# Substitutions in a nanobody against a bacterial J domain-containing protein

Target, a bacterial J domain-containing protein: MTSSRDYYGILGLKESASFEDIKKRFRQLALKYHPDRNPGDPISEEMFKLVAEAYHVLSDQERRRLYDHKGHEGLKERGYRGFKRTADVLRTFSSEFFDFLGIAGTGSQRHPSRGADLCF

Starting nanobody, numbered sequentially along the chain: QVQLVESGGGLVQAGGSLRLSCAASGFTNGIVIMHWYRQAPGKEREWVAAIFVIGGRTHYADSVKGRFTISRDNAKNTVYLQMNSLKPEDTAVYYCNVAKITEDVLEERYWGQGTQVTVSS

Here is the predicted structure of the unmutated complex.
């Protein structure tokens, strides 16, 4: 299955890659192609969505096992679809982007904090 | 050893058609995007079209939309540019470019030597 390695190819990894390798490569590539760094660039937009798709599959034990065994056809059979818009990627991985950037905590802005103090 | 070999350039009348080919060899994996660029004399190199290896999504510069079609033959690792309704402004050297992701480098770019396209009135 020559095309079954394309998610690994998108992340620049071997099929033997650890989860930590996958997460590190996702961080590097998602930041490189992030829409804030590449406004109005349809190539970067498509890469951002493909990188996220690769991570979404390879970072989940069951999806990765299915992909390694049956490739894209196995994922399609289970109804898996990639991301249509960059906004869908940002929403899906908001906690990862918060960790990566350290300042992008918009997804956690709905904290119940009410006073001047951060202690609860 | 990585090689990109363009072919199919030539002299054509305005309104005519040409089909460019780029054969990529020496790649094991990691190719993610294949591009065409062009450079007219005295101008900067300009992006023309791209095709993604996964999904086959295509993108075009505004100046060529509706006239040019990029396509790919997965079995031969070859990308094509079908150029229709050619204009004198399309005269340029056309370059194939491949973008590859590796463990050490986020993105590596490889260039062919180019093929001349000349469109006469």
């Amino acid at each position: 299955m020559t095309s079954s390695r394309d998610y690994y190819g998108i992340l620049g990894l071997k099929e033997s890659a650890s989860f930590e390798d996958i997460k590190k490569r996702f961080r590097q590539l998602a930041l490189k192609y992030h829409p804030d760094r590449n406004p109005g660039d349809p190539i970067s937009e498509e890469m951002f969505k493909l990188v996220a798709e690769a991570y979404h599959v390879l970072s989940d034990q069951e999806r990765r096992r299915l992909y390694d065994h049956k490739g894209h056809e196995g994922l399609k059979e289970r109804g898996y679809r990639g991301f249509k818009r960059t906004a869908d990627v940002l929403r899906t991985f908001s906690s990862e982007f918060f960790d990566f950037l350290g300042i992008a905590g918009t997804g956690s802005q709905r904290h119940p904090s009410r006073g001047a103090d951060l202690c609860f | 050893q990585v090689q990109l070999v363009e072919s199919g350039g030539g002299l054509v009348q305005a309104g005519g058609s040409l089909r460019l080919s780029c054969a990529a060899s020496g790649f094991t994996n990691g190719i993610v995007i294949m591009h065409w660029y062009r450079q007219a004399p005295g101008k900067e190199r300009e992006w023309v079209a791209a095709i993604f290896v996964i999904g086959g999504r295509t993108h075009y510069a505004d100046s060529v939309k509706g006239r040019f079609t990029i396509s790919r033959d997965n079995a031969k690792n070859t990308v094509y540019l079908q150029m229709n309704s050619l204009k004198p402004e399309d005269t340029a050297v056309y370059y194939c470019n491949v973008a590859k992701i590796t463990e050490d480098v986020l993105e590596e770019r490889y260039w062919g030597q180019g093929t001349q396209v000349t469109v006469s009135s």

All structures and binding changes described here are computed predictions, not measurements.

## Trial 1: F52→Y + L106→S

In the F52→Y + L106→S variant, predicted recognition of the target is far poorer than in the starting design, which remains the incumbent. Originally, F52 in CDR2 lies against target I43, E46, M47 and L50, and L106 in CDR3 against target Q28, L29 and K32. The variant cannot be placed reliably. Adding a hydroxyl at a largely nonpolar patch or removing the leucine's bulk could each be responsible.

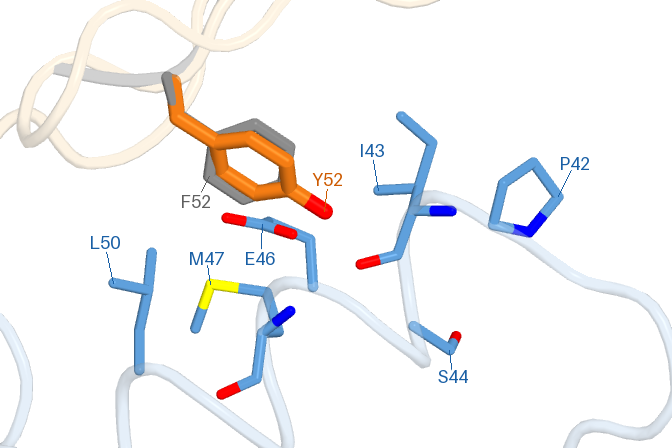
F52→Y laid onto the starting pose, with the old side chain gray, the new one orange and target I43, E46, M47 and L50 blue. Only one of the repeated predictions is pictured each time, with dashes for its possible hydrogen bonds; the text counts only contacts that most of the models share.

## Trial 2: V32→I + V105→G

V32→I + V105→G makes predicted binding much stronger, and the variant becomes the incumbent. In CDR1, I32 meets target I10 and M47 as valine does, perhaps filling the space better. In CDR3, backbone hydrogen bonds now link G105 and D104 to target Q28 and E103 to target R25, while L106 loses its packing. Glycine may let the loop resettle, but neither substitution is tested alone.

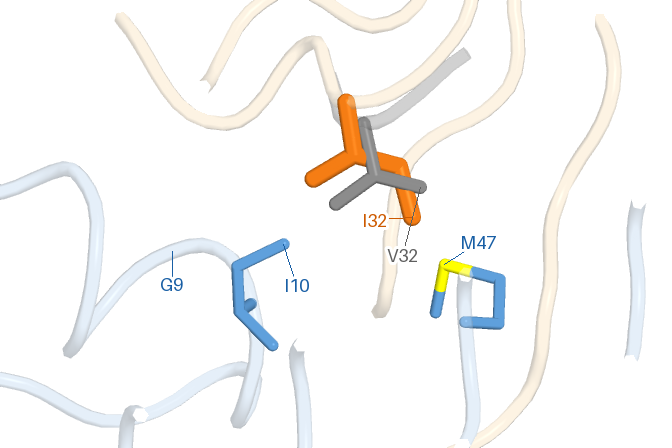
V32→I beside target G9, I10 and M47.

## Trial 3: G30→S + E103→Y

For G30→S + E103→Y, the predicted outcome is a gain of affinity, and both are carried forward. CDR1 position 30, previously without a stable contact, now grazes target S4, D6 and G9. In CDR3, Y103 keeps the backbone hydrogen bond to target R25 and adds packing against G12, L13 and K14. Binder E107 gains a hydrogen bond to target Y33, while T102 loses its bond to target R25. Either substitution could account for the gain.

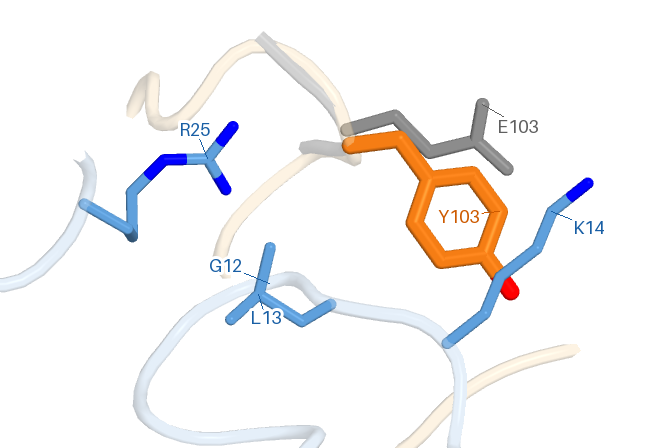
E103→Y with target G12, L13, K14 and R25.

## Trial 4: I33→S + G55→N + A99→F

Engineered into the incumbent, I33→S + G55→N + A99→F tightens modelled binding, and all three are kept. Target M47 changes partners, losing binder position 33 in CDR1 and gaining F99 in CDR3. The smaller serine may make room for the ring, a good match for methionine. In CDR2, N55 adds a hydrogen bond to target E46 where glycine has no lasting contact. Binder I54 also trades target I10 for H72.

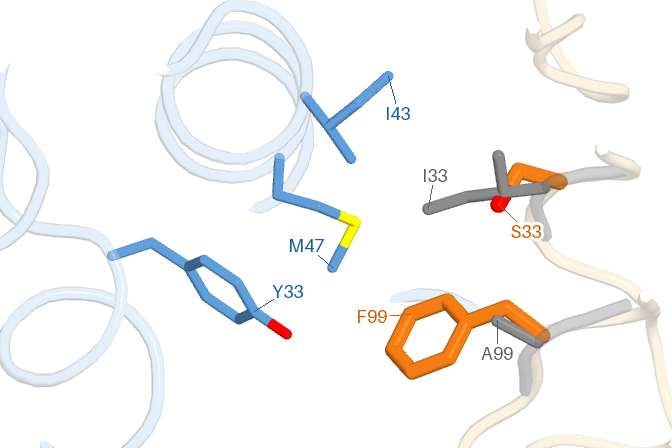
I33→S + A99→F near target Y33, I43 and M47.

## Trial 5: T102→G + Y103→E

With T102→G + Y103→E, the nanobody is predicted to bind about as tightly as the incumbent, which stays. CDR3 position 102 only brushes target G12 and R25 in either form. Binder E103 keeps the backbone bond to target R25 but gives up packing on L13 and K14. That packing may be dispensable, or offset by new contacts such as binder I101 with target M47.

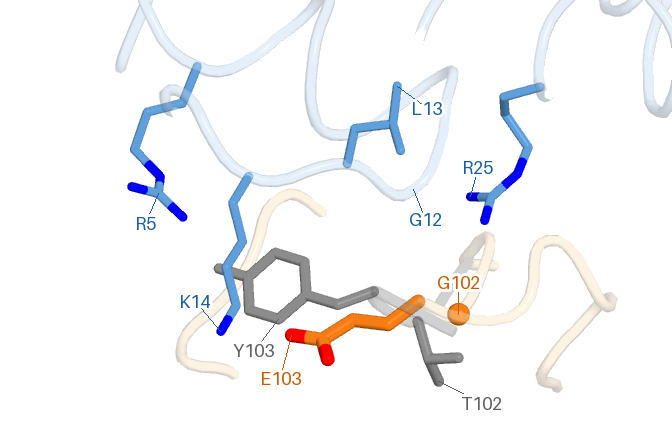
T102→G + Y103→E alongside target G12, L13, K14 and R25.

## Trial 6: I32→L + Y103→E

In the I32→L + Y103→E variant, computed recognition is poorer than in the incumbent, so neither is kept. Binder L32 retains target I10 and M47 but loses G9. Binder E103 still rests on target L13 and K14, without the backbone bond to R25. Since Y103→E is tolerated in trial 5, suspicion falls on leucine, whose different branching may fit less well.

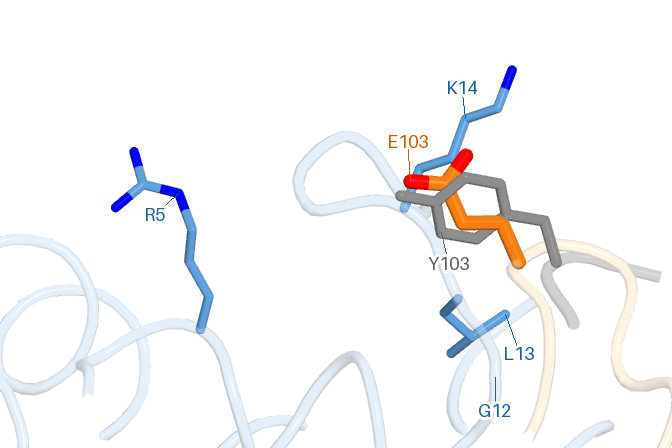
Y103→E with target R5, G12, L13 and K14.

## Trial 7: F99→S + I101→N

F99→S + I101→N makes predicted binding weaker, and the incumbent stands. In CDR3, S99 loses the ring's contact with target M47, and N101 exchanges packing on target G12 and L29 for a hydrogen bond to the I10 backbone. Binder E107 also loses contacts with target K32 and Y33. The new bond apparently does not repay the lost nonpolar packing.

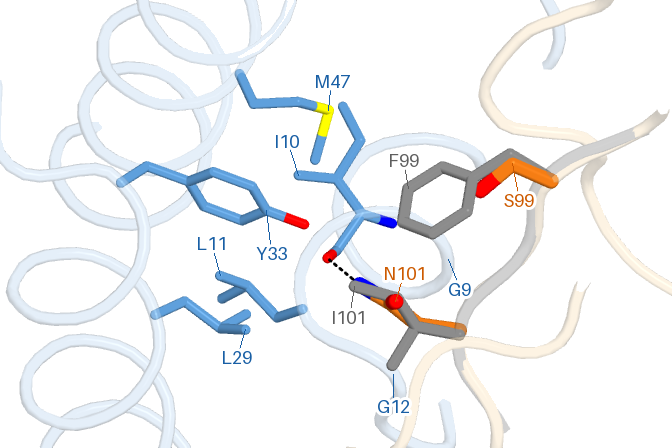
F99→S + I101→N among target I10, G12, L29, Y33 and M47.

## Trial 8: I32→K + Y103→F

For I32→K + Y103→F, the predicted outcome is a large loss of affinity, and the pair is dropped. No dependable pose emerges. Phenylalanine removes only a hydroxyl from binder position 103, whereas lysine brings a charge to where I32 meets target G9, I10 and M47. The cost of burying that charge is the likelier cause.

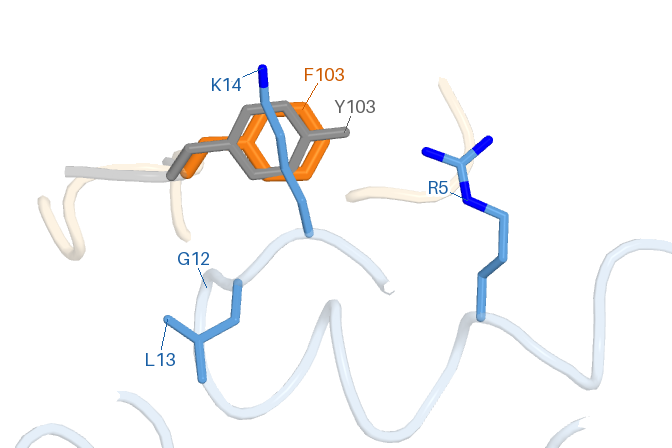
Y103→F beside target R5, G12, L13 and K14.

## Trial 9: A50→Q + N55→D

Introduced into the incumbent, A50→Q + N55→D greatly loosens modelled binding and is not retained. In CDR2, A50 just reaches target I43, and the larger Q50 only skims P42, I43 and E46. Binder D55 loses the hydrogen bond to target E46, and binder E107 its salt bridge to target K32. Crowding by glutamine and repulsion between aspartate and target E46 are both plausible.

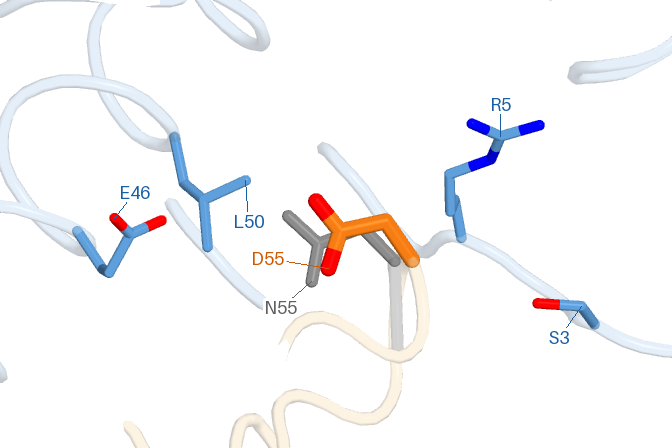
N55→D near target S3, R5, E46 and L50.

## Trial 10: R57→S + Y103→E

With R57→S + Y103→E, expected binding is about as tight as that of the incumbent, which is kept. In CDR2, R57 forms a salt bridge with target E46 but sits near the like-charged K49. Serine hydrogen-bonds to E46 instead, so lost attraction and relieved repulsion may cancel. Binder E103 stays against target L13 and K14 and adds a salt bridge to R5.

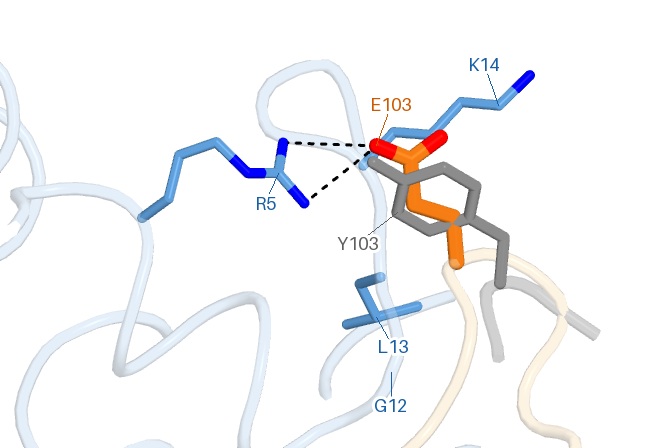
Y103→E alongside target R5, G12, L13 and K14.

## Trial 11: S30→N + I54→M + D104→K

In the S30→N + I54→M + D104→K variant, predicted recognition roughly equals that of the incumbent, which stays. In CDR2, M54 keeps target D6, Y7 and H72 while losing L50. Binder positions 30 and 104 touch the target only lightly before and after, which may explain why even a charge reversal is tolerated.

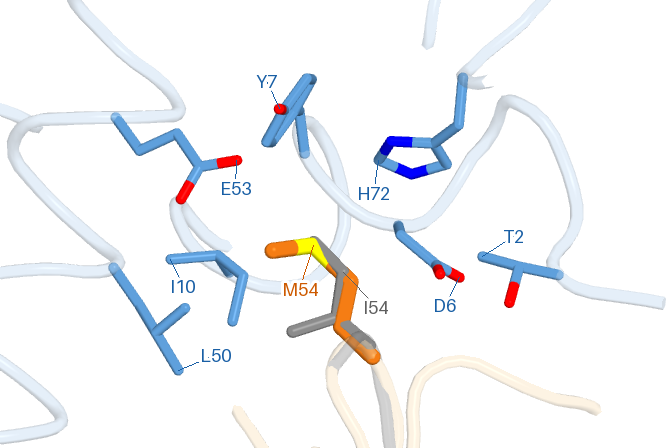
I54→M among target D6, Y7, L50 and H72.

## Trial 12: S30→L + R57→H + H59→R

S30→L + R57→H + H59→R makes computed binding weaker, and none is adopted. Binder L30 settles on target D6 and G9, and H57 replaces the salt bridge to target E46 with a hydrogen bond. In CDR2, R59 leaves target I43 for P42 and forms salt bridges with E45 and E46, close to the positive K49. Binder N55 loses its bond to target E46. Disturbing this polar network may outweigh the new contacts.

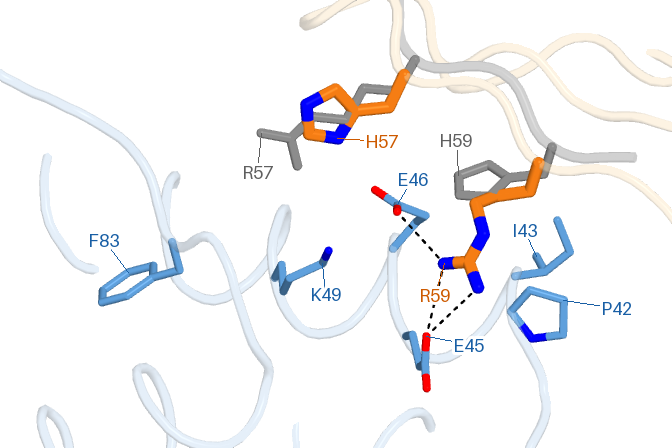
R57→H + H59→R with target P42, I43, E45, E46 and K49.

## Trial 13: F52→V + I101→L

For F52→V + I101→L, the prediction is a large drop in affinity, leaving the incumbent in place. Binder V52 reaches only target E46, losing I43, M47 and L50, while L101 keeps the isoleucine's contacts with target G12 and L29. This points to the missing ring, although a cost from leucine cannot be excluded.

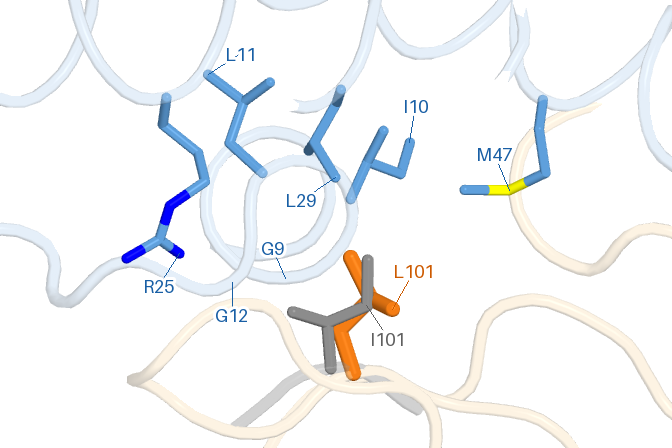
I101→L beside target I10, G12, R25 and L29.

## Trial 14: I54→L + N55→K

Built into the incumbent, I54→L + N55→K roughly preserves predicted binding and is not carried forward. Binder L54 holds target D6, Y7 and H72 but not L50. Binder K55 gives up the hydrogen bond to target E46, lies along L50 and forms a salt bridge with E53. One acidic partner seems able to replace another.

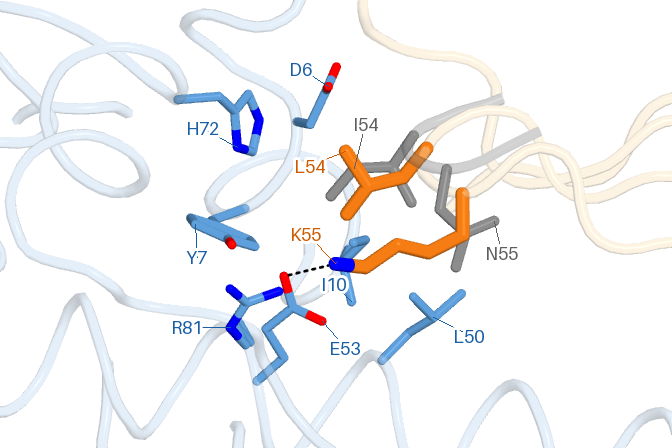
I54→L + N55→K near target D6, Y7, L50, E53 and H72.

## Trial 15: S30→N + Y103→E

With S30→N + Y103→E, the nanobody is modelled as about as tight a binder as the incumbent, which remains. Binder N30 grazes only target G9, and E103 packs against target L13 and K14 without the backbone bond to R25. Both residues introduced in trial 3 thus appear replaceable here, and the contacts leave that earlier gain unexplained.

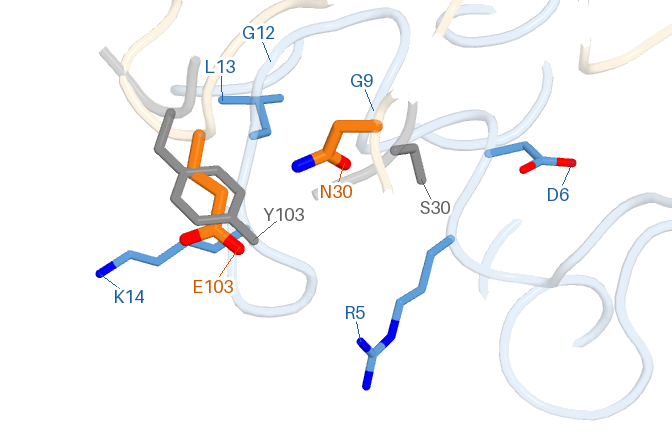
S30→N + Y103→E with target D6, G9, L13 and K14.

## Trial 16: I32→L + F52→L + N55→R

In the I32→L + F52→L + N55→R variant, predicted recognition is far poorer than in the incumbent, and the set is discarded. Its pose is too uncertain to assign contacts. In the incumbent, I32 and F52 both press on target M47, so reshaping them together may undo the central packing. Arginine, replacing the asparagine bonded to target E46, seems less suspect because lysine is tolerated there.

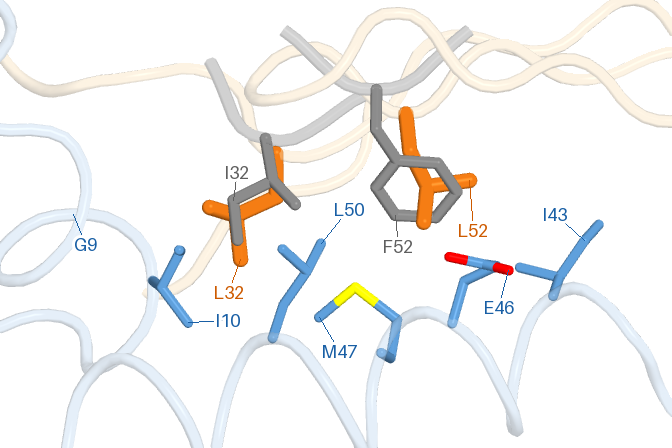
I32→L + F52→L among target I10, I43, E46, M47 and L50.

## Trial 17: I101→V + Y103→F + G105→Y

I101→V + Y103→F + G105→Y makes predicted binding much weaker, and the incumbent is retained. The shorter binder V101 loses target L29 and only skims G9, I10 and G12. Binder F103 still covers target L13 and K14, while Y105 loses glycine's light touch on target G12 and R25. Reduced packing at 101 or lost CDR3 flexibility at 105 could explain the result.

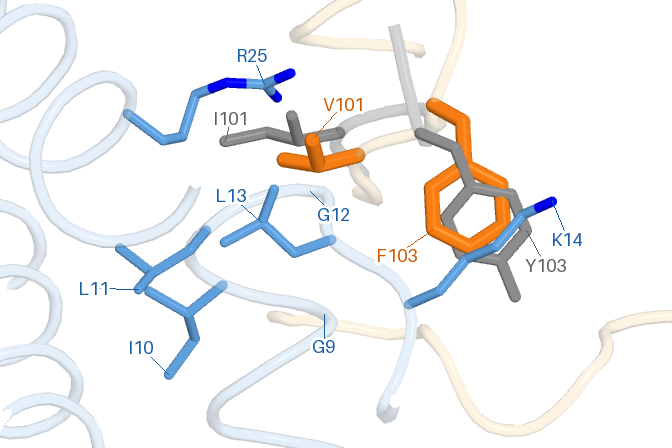
I101→V + Y103→F beside target G9, I10, G12, L13, K14 and R25.

## The resulting design

The best design is the trial 4 variant, predicted to bind far more strongly than the starting nanobody, with a confidently modelled interface. It carries G30→S + V32→I + I33→S + G55→N + A99→F + E103→Y + V105→G.

Its sequence: QVQLVESGGGLVQAGGSLRLSCAASGFTNSIISMHWYRQAPGKEREWVAAIFVINGRTHYADSVKGRFTISRDNAKNTVYLQMNSLKPEDTAVYYCNVFKITYDGLEERYWGQGTQVTVSS

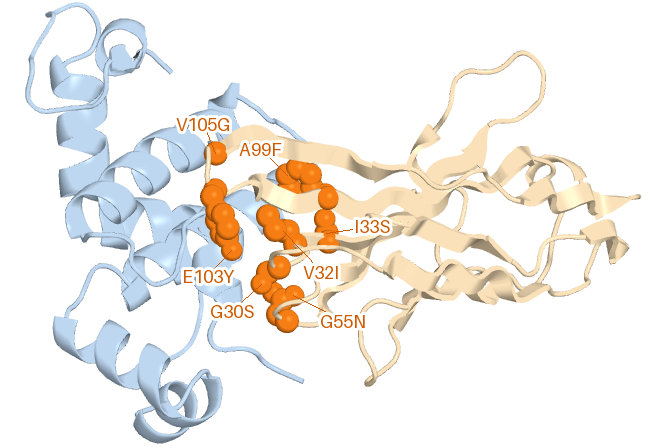
The whole complex, with the target pale blue, the binder pale orange and side chains that differ from the start as orange spheres.

## What this target wants from a binder

The predictions favor a closely fitted nonpolar core, though every trial combines substitutions, so individual roles are inferred. Binder F52 covers target I43, M47 and L50, I32 meets target I10 and M47, and I101 meets target G12 and L29. Phenylalanine is preferred at 52 and isoleucine at 32 and 101, since even variants with similar side chains there fare worse. Binder F99 against target M47, together with a small residue at 33, is also favored, as is glycine at 105.

Around this core, the predictions favor hydrogen-bond donors at binder 55, 57 and 59, facing target E46, while binder E107 pairs with target K32 and Y33. Binder position 54 accepts isoleucine, leucine or methionine, and 30, 103 and 104 tolerate the polar replacements tried.

They disfavor charged or polar side chains in the core, smaller residues at binder 52 or 101, and glutamine at 50 combined with an acid at 55. Extra salt bridges alone do not assure tighter predicted binding.